Researcher: The target is the flagellar motor switch protein FliN from Hippea, with this sequence: MNPNREKIKKEFEKYFDIPLKMVFDLATTQVKVKDLLKWKEGDIIETNKMAGEYININIENKPLGMGEVIVLDNKFAIRITNIFTKDDLMELNVK

The starting minibinder is: DEQQEVLEKALKAKSADEAEDVLEEAFEKLNQAQAKLNEAEASGKGSKATIEALERLIRSWLVIVIYAWRSLNKMEEEEEEEN

Modeller: All the structures and binding outcomes here are predictions; none has been measured.

Researcher: What happens with the binder swaps V63D and N73E?

Modeller: They are expected to hurt badly, leaving no reliable bound arrangement. V63 lies against target L20, I59, E60 and K62, while N73 hydrogen-bonds to target R5. Aspartate probably suits that partly greasy, partly acidic spot poorly, though the swaps aren't separated.

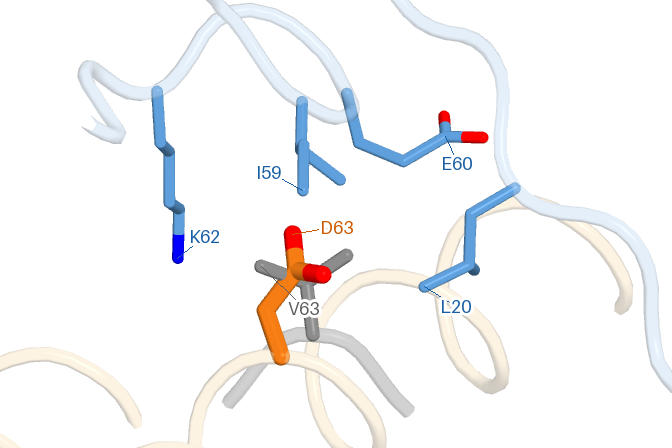
V63D beside target L20, I59, E60 and K62, with the old side chain gray, the new one orange and target residues blue. Each close-up shows one of several predicted models, with close polar atoms joined by dashes; the text counts only contacts that most of the models share.

Researcher: And F27D with S71W?

Modeller: Little change is predicted, so the starting design stays. On helix 2, D27 gives up the ring's contacts with target I8, E11 and F12 and puts negative charge near E11. W71 gains contact with target K86 and L89, perhaps compensating.

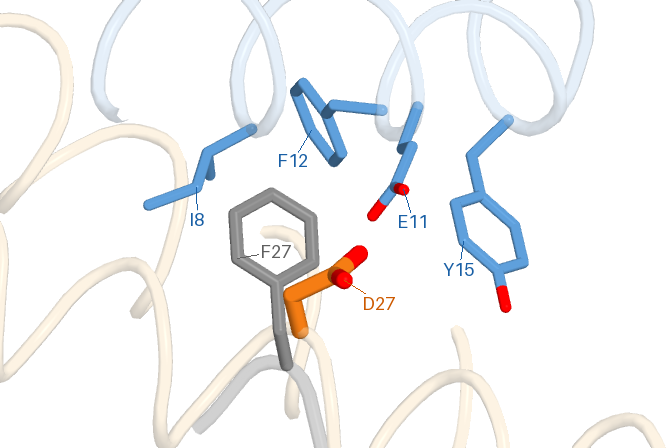
F27D with target I8, E11, F12 and Y15.

Researcher: What about F27L and L62I?

Modeller: This candidate is computed to be favorable and becomes the best design so far. L27 still touches target I8, E11 and F12, and I62, on helix 3, still meets target F12, Y15, I18 and L20. Binder L30 now reaches F12 too, suggesting a better hydrophobic fit.

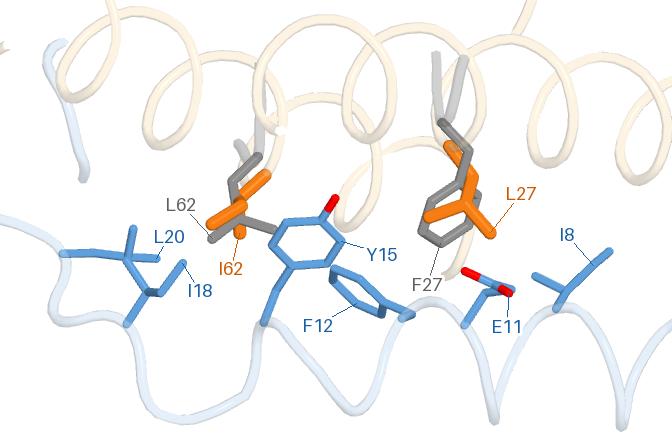
L62I and F27L among target I8, E11, F12, Y15, I18 and L20.

Researcher: From there, L30F with Y67I?

Modeller: The pair is computed to be strongly unfavorable. F30 keeps target Y15 but trades F12 for I18. I67 only grazes the target, losing tyrosine's contact with K62 and its hydrogen bond to the P63 backbone. Either could be responsible.

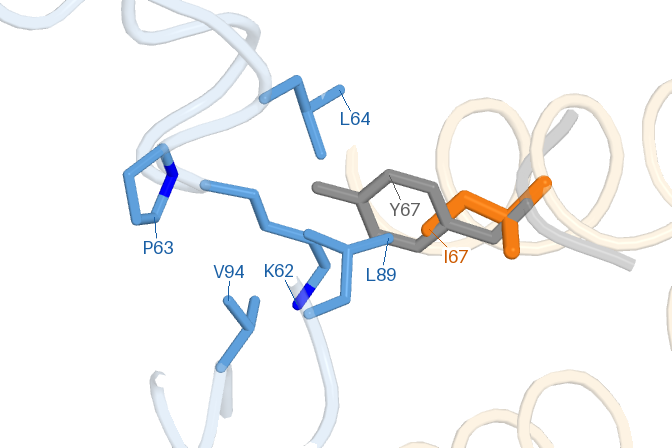
Y67I near target K62, P63, L64, L89 and V94.

Researcher: How do L11F and N73D fare?

Modeller: They are expected to help, and both carry forward. On helix 1, the larger F11 retains target K86, L89 and M90 and extends to V94. D73 turns a faint contact with target R5 into a salt bridge. Both are plausible contributors.

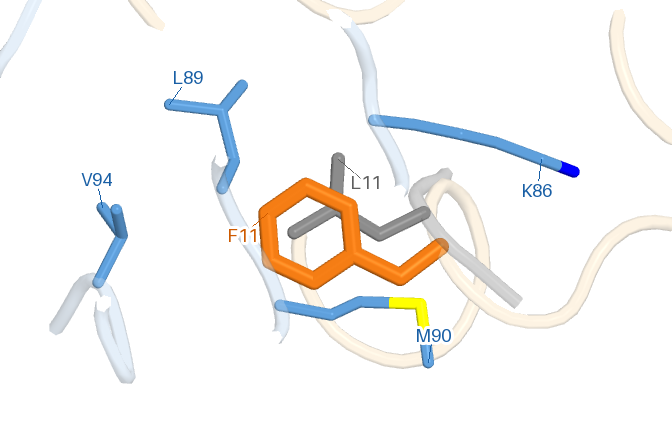
L11F with target K86, L89, M90 and V94.

Researcher: Suppose we take L27M and I62W?

Modeller: That is expected to hurt severely, and the binder has no dependable placement. Both positions adjoin target F12. Tryptophan may be too bulky for the space I62 fills, although methionine's part is unknown.

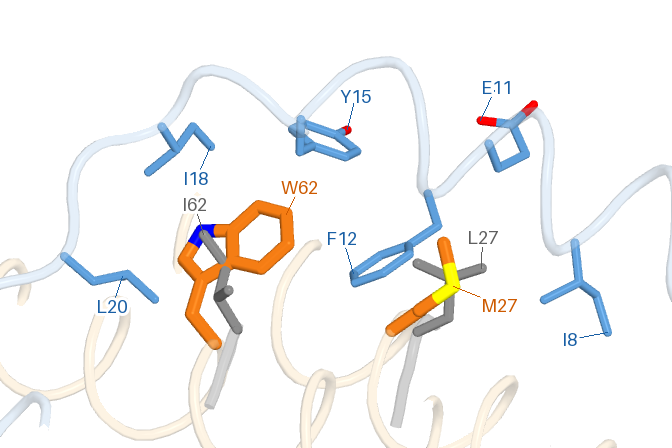
I62W and L27M among target I8, E11, F12, Y15, I18 and L20.

Researcher: What of L30E with R59A?

Modeller: This is computed to be highly unfavorable, with no trustworthy complex. Glutamate replaces a leucine resting against target F12 and Y15, and alanine cannot make R59's salt bridge to target E60. Burying charge beside those rings is probably costly.

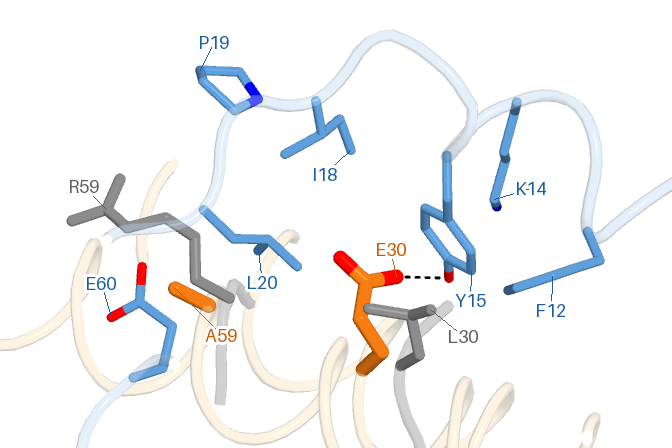
R59A and L30E near target F12, K14, Y15, I18, P19, L20 and E60.

Researcher: And A53S with D73N?

Modeller: The prediction is essentially level, so neither is kept. Position 53 has no lasting target contact with either residue. N73 hydrogen-bonds to target R5 in place of the salt bridge, suggesting the charge is optional.

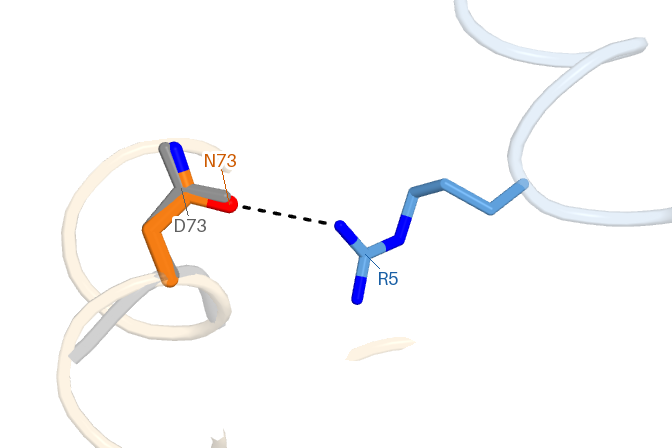
D73N beside target R5.

Researcher: How about E8Q and Y67M?

Modeller: They are computed to be roughly neutral, and aren't adopted. Q8 merely brushes target N93. M67 loses target L89 and the P63 backbone hydrogen bond but still reaches K62, so that bond appears dispensable here.

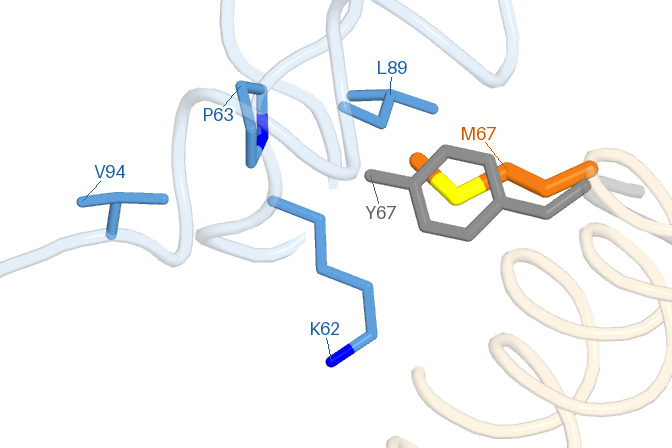
Y67M near target K62, P63, L89 and V94.

Researcher: What do F11L and R59K do?

Modeller: No real difference is expected, and the best design so far stands. L11 lets go of target V94, which binder L7 picks up. K59 loses the salt bridge to target E60 but keeps touching it, adding I18 and a hydrogen bond to the P19 backbone. These exchanges may balance.

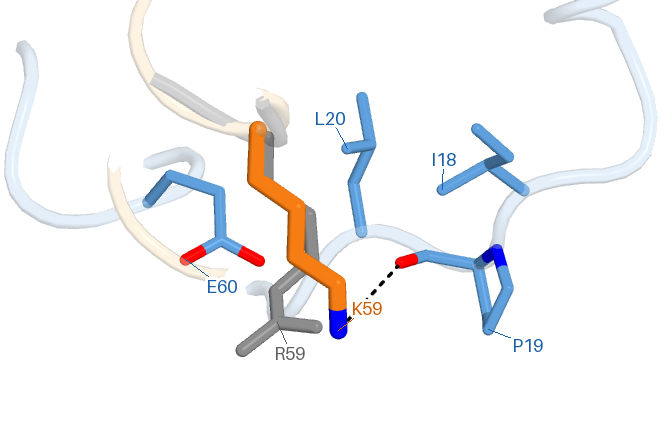
R59K with target I18, P19, L20 and E60.

Researcher: And Y67L with R70L?

Modeller: This candidate is expected to hurt. L67 gives up target K62, L89 and the P63 hydrogen bond, while L70 hardly reaches target I83, which arginine lay against. Leucine may be too short at these helix 3 positions.

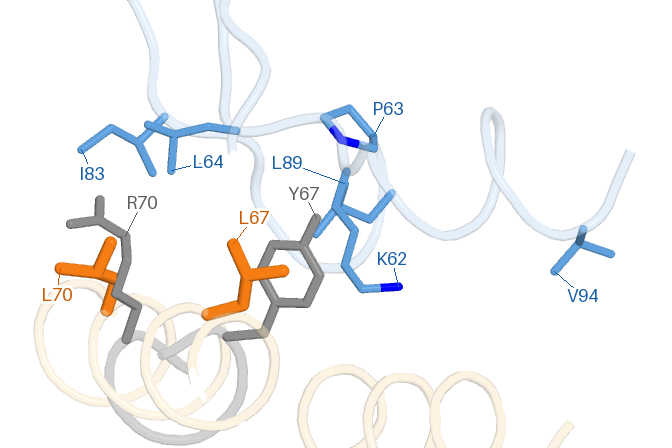
Y67L and R70L near target K62, P63, L64, I83, L89 and V94.

Researcher: What about L30W and I62Y?

Modeller: Together they are computed to be very unfavorable, and no convincing binding mode emerges. L30 and I62 both nestle against target F12 and Y15, so large rings probably overcrowd that shared patch.

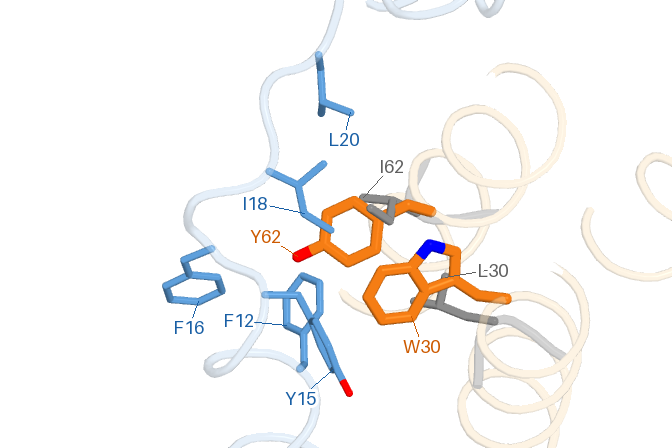
I62Y and L30W among target F12, Y15, F16, I18 and L20.

Researcher: How does A10G with D73K fare?

Modeller: It is predicted to make little difference and isn't retained. Position 10 skims target K86 either way. K73 loses the salt bridge to target R5 and finds no lasting partner, further evidence that this pairing is inessential.

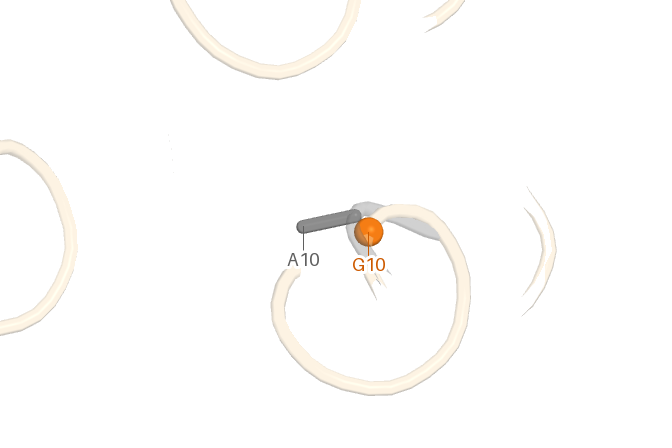
A10G, with no target residue near enough to draw.

Researcher: And the swaps I64T and R70Q?

Modeller: They are computed to be unfavorable. T64 no longer touches target K62, and Q70 no longer touches target I83. The smaller polar side chains seem to surrender useful contact, though the blame can't be divided.

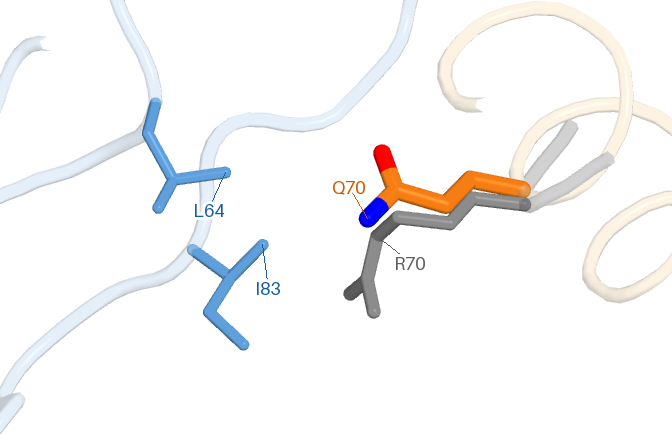
R70Q near target L64 and I83.

Researcher: What comes of R59Y with V63M?

Modeller: The expected effect is negligible, so the best design so far is unchanged. Y59 loses target L20 and the E60 salt bridge, yet lies against I18 and E60. M63 keeps target I59 and K62. Preserving surface contact may be enough here.

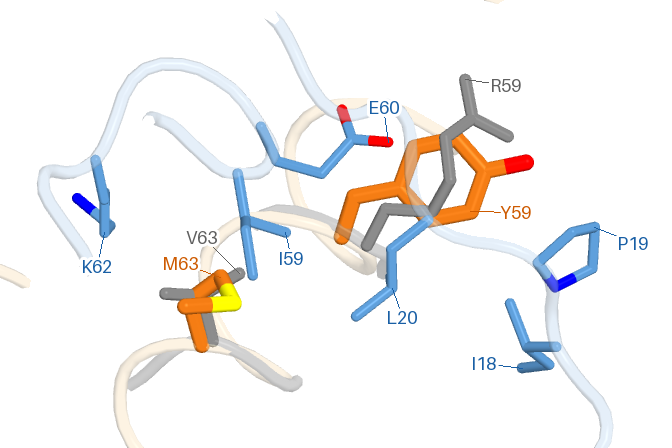
R59Y and V63M with target I18, P19, L20, I59, E60 and K62.

Researcher: How about E20A and Y67R?

Modeller: The combination is expected to hurt. A20, on helix 2, loses glutamate's hydrogen bond to target N4, while R67 preserves tyrosine's contacts with target K62, P63 and L89. That points toward E20A, but arginine's charge near K62 could also cost something.

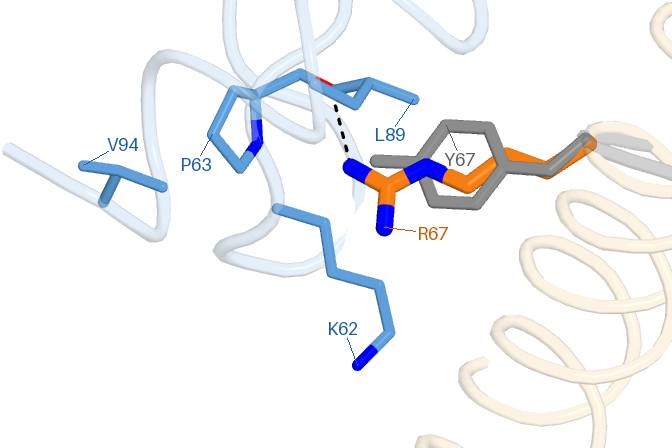
Y67R near target K62, P63, L89 and V94.

Researcher: And A10L with M75F?

Modeller: These are expected to help, giving a new best design so far. L10, like alanine, only skims target K86, but F75 settles against that lysine, which methionine hardly reached. Binder L7 also gains target V94. A ring against lysine's hydrocarbon stem may contribute, though neither swap appears alone.

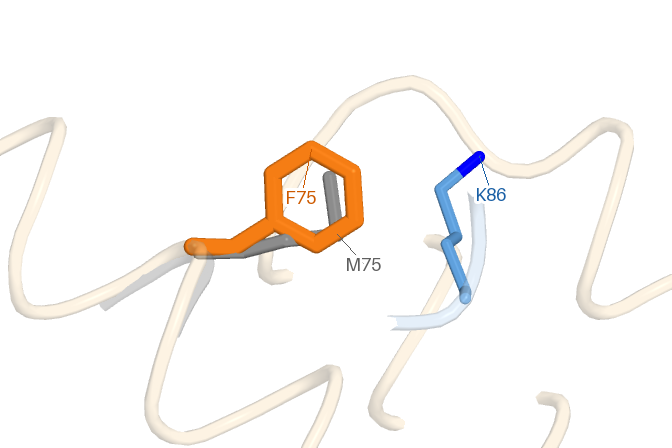
M75F beside target K86.

Researcher: What happens with L30R and S71R?

Modeller: They are computed to be heavily unfavorable. R30 hydrogen-bonds to target Y15 but loses F12, and R71 brings positive charge up against target K86. Lost hydrophobic contact and repulsion are both plausible causes.

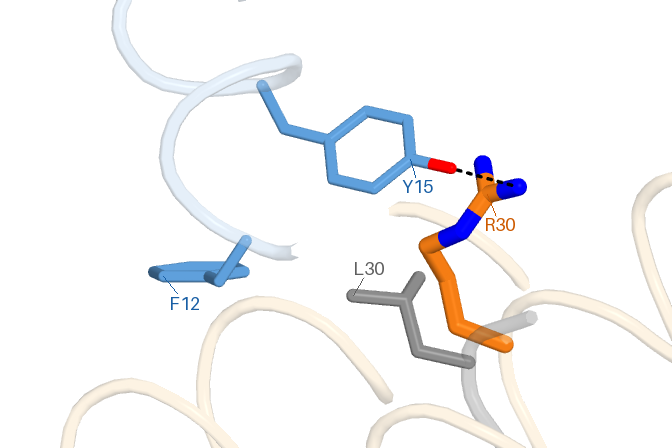
L30R with target F12 and Y15.

Researcher: Which design comes out best overall?

Modeller: The one carrying A10L, L11F, F27L, L62I, N73D and M75F. It is predicted to be far better than the start, with a confidently modelled interface: DEQQEVLEKLFKAKSADEAEDVLEEALEKLNQAQAKLNEAEASGKGSKATIEALERLIRSWIVIVIYAWRSLDKFEEEEEEEN

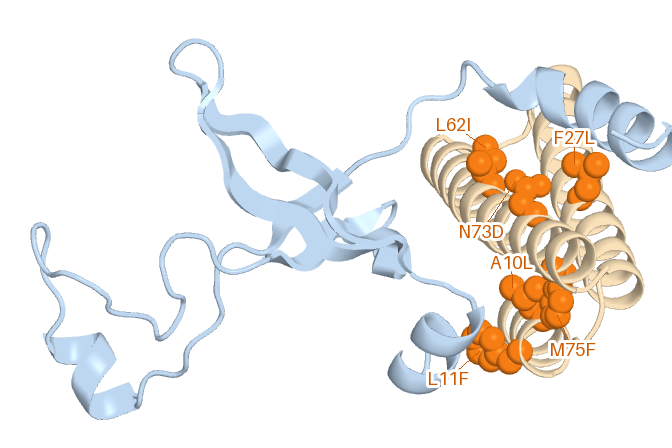
The whole final complex, with the target pale blue, the binder pale orange and side chains differing from the start as orange spheres.

Researcher: So what does this target want from a binder?

Modeller: The predictions favor medium-sized hydrophobic side chains against target I8, F12, Y15, I18 and L20, supplied by binder L27, L30, I62 and V65. Position 27 can tolerate aspartate alongside S71W, but every candidate replacing L30 or putting a ring at 62 fares far worse.

Around target K86, L89 and M90, they favor leucine or phenylalanine at binder position 11, with F75 against K86. Binder position 67 seems to need enough reach to touch target K62, as tyrosine and methionine have, and valine or methionine suits 63. They also favor keeping binder I64 against target K62, R70 against I83 and E20 hydrogen-bonded to N4. The salt bridges from binder positions 59 and 73 look replaceable.

The swaps to avoid are charge or extra bulk at 30, aromatics at 62, shorter branched residues at 67, and probably acid at 63 or arginine at 71. Since all swaps come in pairs, these individual preferences remain inferences.